A nanobody against peroxynitrite isomerase

A leucine on one strand of peroxynitrite isomerase, from a Pseudonocardiales bacterium, lies in a patch of small nonpolar residues and glutamates. This mixed surface was the site for a designed nanobody. All structures and binding outcomes described here came from computational prediction, not from measurement.

Target sequence: MDAVTLGQGIELHAQCQPLAPLLGVWRGEGLAQYPSLLGQFRYGQQITFAHDGRPFLVYEARAWLLNSSGEVLRPAAREVGWWRVDEEETIEVVLAHMFGICEIYYGGRTGETTWELEADAIARTDTARETTAAARLYGILENGDLVYAEERALRGLPLQPHLSAQLARIAG

Starting nanobody: EVQLVESGGGQVETGGSLRLSCQASGSLEDLFLMAWFRQRPGKEREFVATIFVALDAITYGSSVKGRFTISRDNAKSTVYLQMNSLKPEDTAVYYCYARRLRGRSWGQGTQVTVSS

Modelled complex:
């Protein structure tokens, strides 16, 4: 998301105030786990939440694989989208993923700095593996770090990938 | 569907302590989140404390920070809320909450009454 403007100097839309703590650029590490194989992979990640004063945030997350020493091996998943908020504080997220999936999530704020999302609709290209369910949780810890957990159900795989990460704010 | 049963509520004087328990019907490690909420008389239900299960990361509501501690015992499938330095404003029904990939669960609630 190299060209994304963070929205500095622009007043955040009132409807987006429930999302205000998320604004900024976040970087840190996560773990992708496949419990039935006892396998796991470390990844680095950067997440950006930005706005232009309209009733939505622009969202990008990009990841890269790490080896056991923390060195970057190669680029990994990328997703982009928008977090929208309606007048009743329902959160709507539209995401596109580089691996051929588009998702619509609904959710809401469940604590002062916690947000829950559940996928309502998932579409895919013919060559993408089908995702049948997805859910995400986001939170801001007392130390200011962003944490999230994500789980997906994939058709035809015995494994249900689980992602979790902790990211520090680096801008915004 | 996760079943949640709270216990440990009761009456205590200002400055006192109580420990609430919430037993879940399944493994805590299968959940995204466990939390406590409360509903004070005449108020809407409000957030108290949360554990993000996979990261073992914890957040608190601003009105309880420094006084309440959330914790868990995976072997007993139980989440606790240790409440110290209680104030009359903490009088409420306290609810346990759990979230997983598909679904949310609430406990029945337990009454906490803090007398002057």

Numbering is sequential along each chain and follows no antibody scheme. At the start, binder residues F32, L33, F52 and R99 surrounded that leucine, target L137, while CDR3 reached target E116, E118 and E151. Each mutant was made from the best design so far, called the reference. All replacements were in the binder.

The first mutant was R100A/L101G. R100 had made no steady contact, whereas L101 had rested on target A133, A134, A135 and E151. The variant showed reduced predicted binding. It could not be placed reliably on the target, so loss of the leucine's packing was only a possible cause.

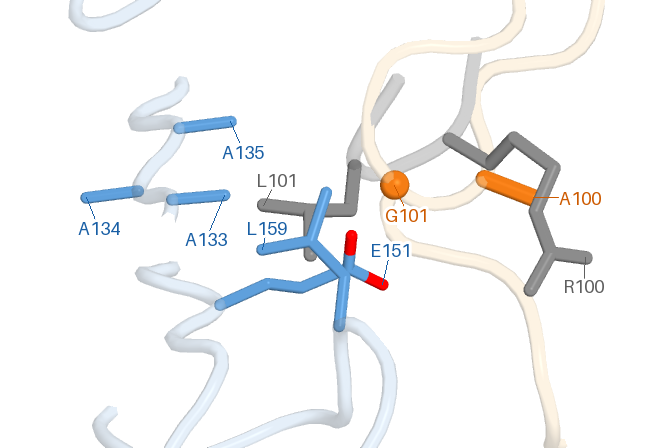
L101G and R100A near target A133, A134, A135 and E151, with old side chains gray, new ones orange and target residues blue. The close-ups each come from a single predicted structure, whose polar contacts are dashed; the discussion ignores those that don't recur across predictions.

In A57T/L101Y/R102S, L101 changed along with A57, which had touched target L141, and R102, which had met target A133 and hydrogen-bonded to the T132 backbone. With these replacements, the binder was predicted to bind far less tightly. No dependable complex emerged to show why.

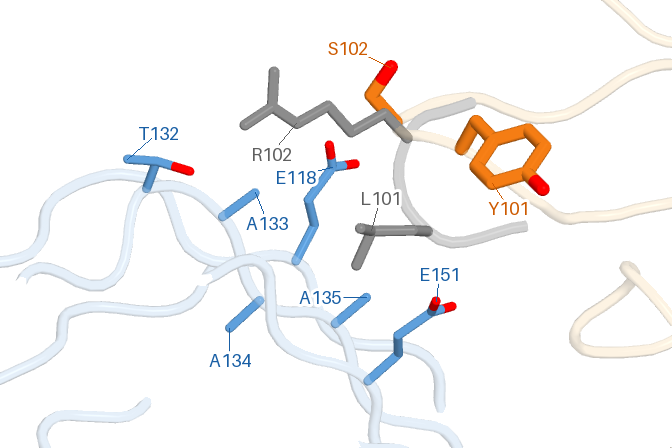
L101Y and R102S overlaid on the earlier pose, near target T132, A133, A135 and E151.

F32M/A54G/L55E altered CDR1 and CDR2. F32 had contacted target A135, L137 and E151, A54 had grazed S164, and L55 had covered V147, S164 and A165. Computed binding strength was far below that of the reference. The pose was uncertain, although a charge at position 55 would plausibly suit that largely nonpolar patch poorly.

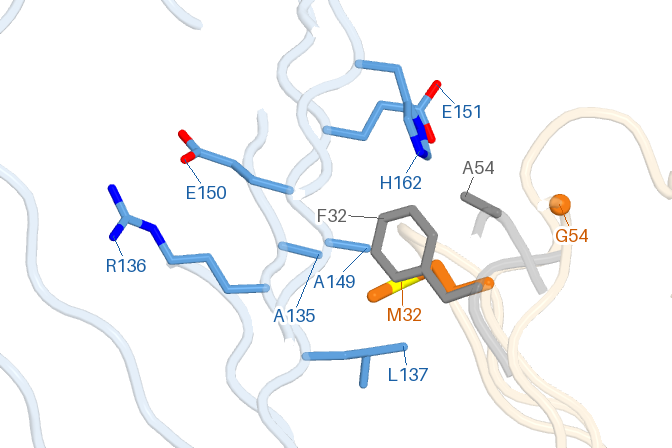
F32M and A54G overlaid on the earlier pose, near target A135, L137 and E151.

I58T/Y97N/R104Y replaced a marginal neighbor of target L141 and two partners of target E116: Y97, through a hydrogen bond, and R104, through a salt bridge. The variant showed weaker modelled binding. Its placement was also unreliable, but disturbing both partners of one carboxylate may have been costly.

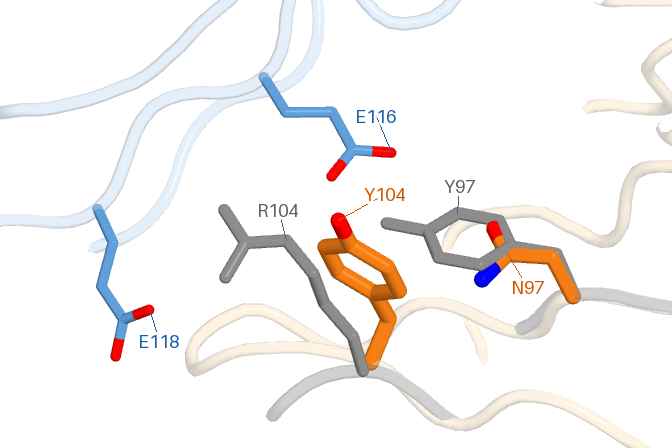
R104Y and Y97N overlaid on the earlier pose, near target E116 and E118.

I58A/R102L shortened the side chain grazing target L141 and removed the arginine bonded to the target T132 backbone. With this pair, the binder was expected to bind more tightly, and it became the reference. A58 still grazed L141, and L102 lay on A133 without the hydrogen bond, while contacts with target T110 and T114 were lost elsewhere. Leucine may have suited the alanine-rich strand, although the contacts did not clearly explain the gain.

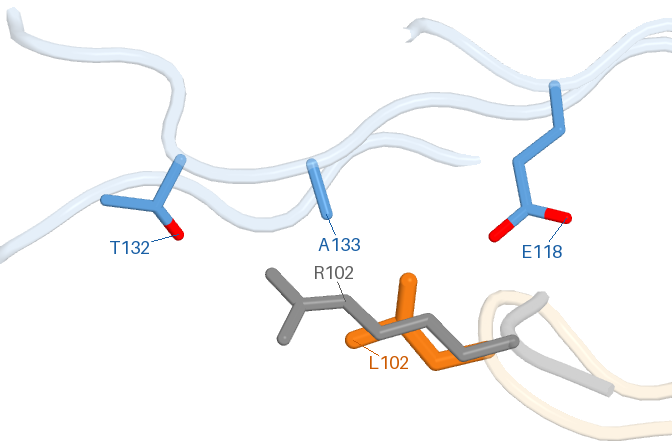
R102L near target E118, T132 and A133.

F32S/F52W/L101G changed three hydrophobic residues. F32 had spanned target A135, L137, E150 and E151; F52 had covered L137, Y138, G139 and V147; and L101 had lain along A133 to A135 and E151 to A153. Predicted binding strength was far higher than for the reference, and all three were carried forward. S32 and the G101 backbone hydrogen-bonded to E151, W52 extended its reach to Y148, and binder T59 gained a hydrogen bond to the target I140 backbone. Small residues probably allowed a polar approach to E151 while the larger ring covered more surface. L101G had also been in the first mutant, so its value apparently depended on its companions.

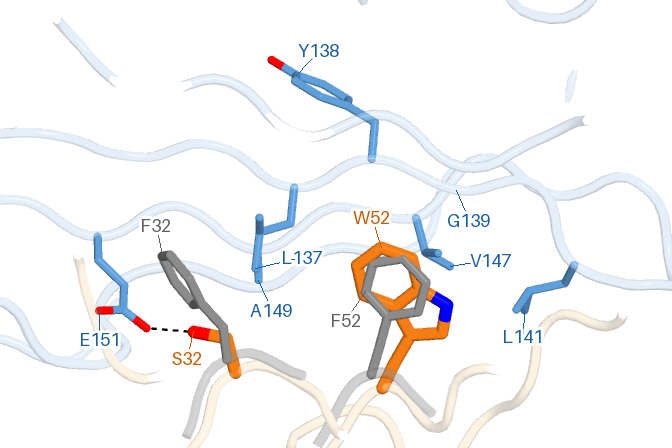
F52W and F32S near target L137, Y138, G139, V147 and E151.

T59F/Y97K/G101V replaced residues hydrogen-bonded to target I140, E116 and E151, respectively. The variant showed greatly reduced predicted binding. F59 lay on T114, G139 and L141, K97 formed a salt bridge with E116, and V101 met A133, A134, E151 and R152. These contacts apparently could not make up for the lost hydrogen bonds and the loss of CDR2 packing on A165.

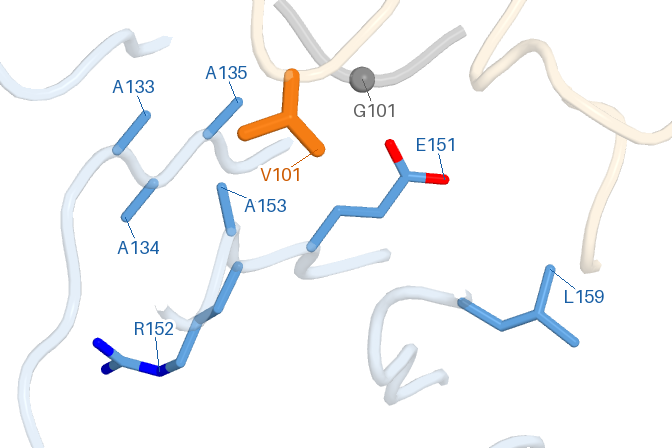
G101V near target A133, A134, E151 and R152.

In A54K/R99L, the alanine had only brushed target S164, while the arginine had bridged E116 and E118 and leaned on L137. With these replacements, the modelled binder held the target far less tightly. The pose shifted: K54 hydrogen-bonded to target Q166, and L99 merely skimmed target L31 and Q33. Leucine offered the glutamates no polar partner, which may have let the binder slip.

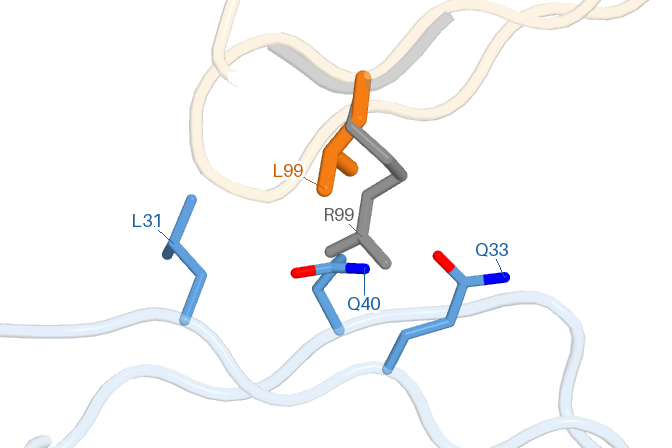
R99L near target L31, Q33 and Q40, with the old binder overlaid on the new pose.

L33F/Y97L/L102Q involved residues that had touched target L137, E116 and the stretch from A133 to A135, respectively. Expected binding strength was lower than for the reference. F33 still met L137, but L97 made no steady contact and Q102 barely reached E118. Giving up both the tyrosine's hydrogen bond and the leucine's packing was a likely cause.

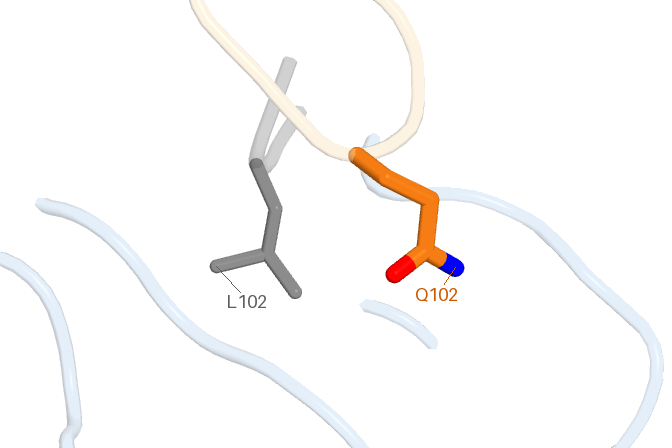
L102Q, with the old binder overlaid on the new pose and no target residue close enough to draw.

A57W/Y97D/R99I enlarged the residue against target L141 and replaced two partners of target E116. The variant showed sharply reduced computed binding. No trustworthy pose was found, but adding an acid and removing an arginine beside two glutamates would be expected to cause repulsion.

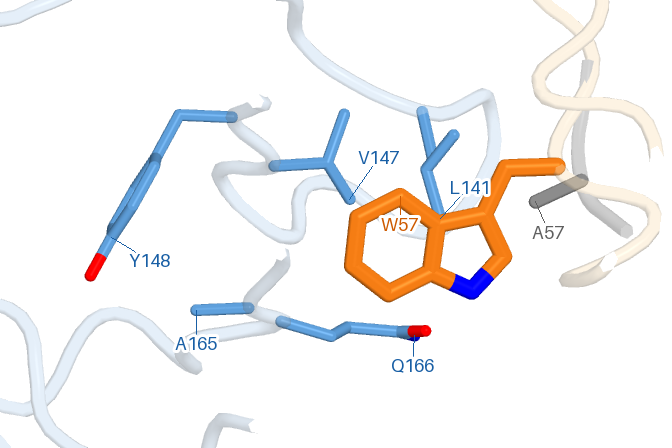
A57W overlaid on the earlier pose, near target L141, V147 and A165.

In L33I/R99Y/R100A, L33 had touched target L137, R99 had contacted E116, E118 and L137, and R100 had grazed E151. With these replacements, the binder was predicted to bind more tightly, giving a new reference. I33 and A100 kept similar contacts, while Y99 hydrogen-bonded to E118 and lay across A135, L137 and E151. Binder Y60 also gained contact with target E142. Tyrosine probably suited this spot by pairing a ring for the nonpolar floor with a hydroxyl for the acid.

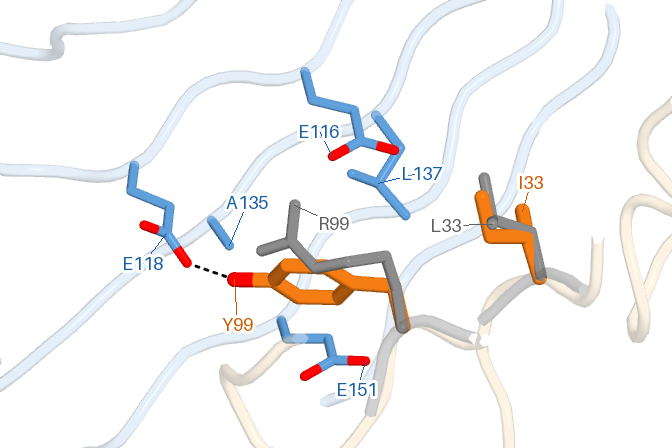
R99Y and L33I near target E118, A135, L137 and E151.

Y99R/G101L/G103Y replaced that tyrosine, the glycine bonded to target E151, and a glycine with no steady contact. Modelled binding strength was lower than for the reference. R99 regained its salt bridges, L101 kept the backbone bond, and Y103 found no steady partner. Binder L102 lost target A153, so crowding in the loop may have compounded the loss of the ring.

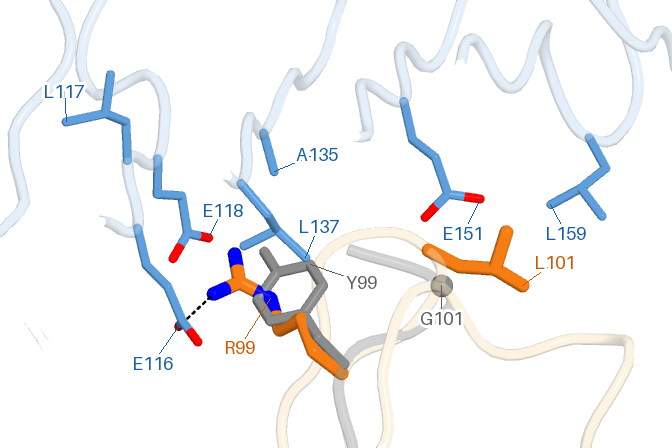
Y99R and G101L near target E116, E118, L137 and E151.

Y99N/L102W changed the tyrosine bonded to target E118 and the leucine, which by then had spanned A133 to A135, E151 and A153 and made a backbone bond to E151. The variant showed much weaker predicted binding. N99 bonded to E116 and touched L137, and W102 still met the alanine patch, but neither 101 nor 102 bonded to E151. The bulky indole may have displaced the loop, while asparagine covered less than tyrosine.

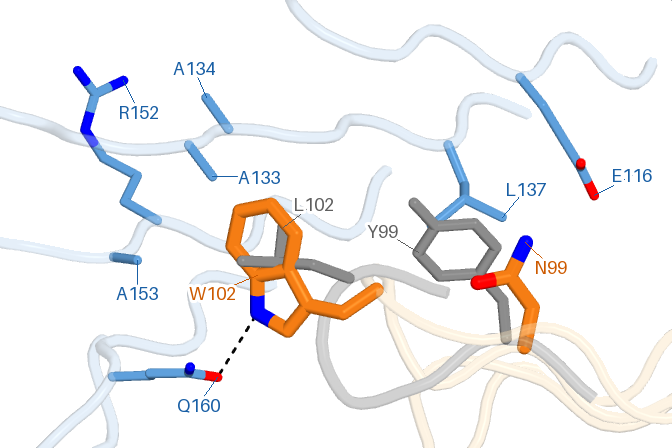
L102W and Y99N near target E116, A133, L137 and A153.

T59I/G101F/L102D replaced the residue bonded to the target I140 backbone and both residues whose backbones held E151. With these replacements, the binder was computed to bind far less tightly. The pose moved, leaving I59 on T114, G139 and L141, F101 on A153 and Q160, and D102 without steady contact. All three hydrogen bonds were gone, and aspartate was probably unwelcome near E151.

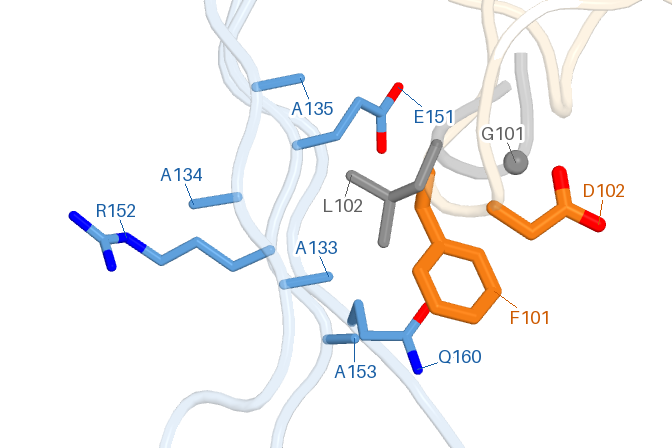
L102D and G101F near target A133, A135, E151, A153 and Q160.

L31F/Y99R changed a CDR1 leucine with no steady contact and the tyrosine lying between target E118 and E151. Predicted binding strength was lower than for the reference. F31 barely reached target P161, and R99 bridged E118 and E151, but binder T59 and G101 lost their hydrogen bonds. Both returns to arginine thus pointed toward tyrosine, although neither was tested alone.

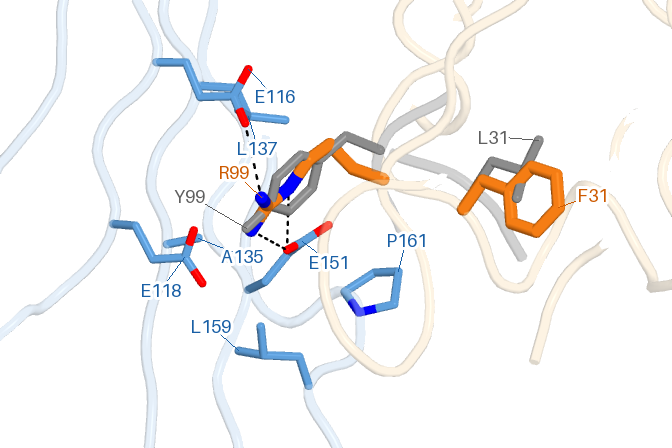
Y99R and L31F near target E118, L137, E151 and P161.

The best design overall carried F32S/L33I/F52W/I58A/R99Y/R100A/L101G/R102L. It was predicted to bind far better than the starting nanobody, with a confidently modelled interface.

Final nanobody: EVQLVESGGGQVETGGSLRLSCQASGSLEDLSIMAWFRQRPGKEREFVATIWVALDAATYGSSVKGRFTISRDNAKSTVYLQMNSLKPEDTAVYYCYAYAGLGRSWGQGTQVTVSS

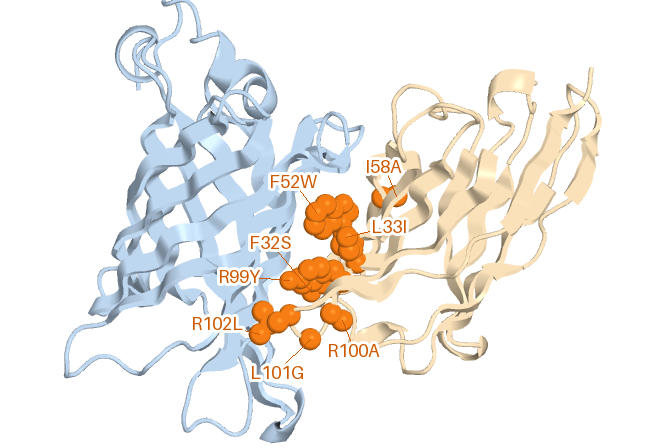
The final complex, with the target pale blue, the binder pale orange and side chains that differ from the start as orange spheres.

The predictions favored nonpolar cover for the middle of this site: tryptophan at binder position 52 over target L137 to G139 and V147, supported by I33 and L55, and leucine at 102 on the alanines. Around it, they favored hydrogen-bond donors, with S32 and the backbones of G101 and L102 facing target E151, Y97 and R104 facing E116, Y99 facing E118, and T59 facing the I140 backbone. Salt bridges alone did not ensure better predicted binding. They disfavored mutants with acids at 55, 97 or 102, aliphatic residues at 97 or 99, nonpolar residues at 59, or bulk restored at 101. Because replacements always came in groups, these preferences remained inferences about combinations.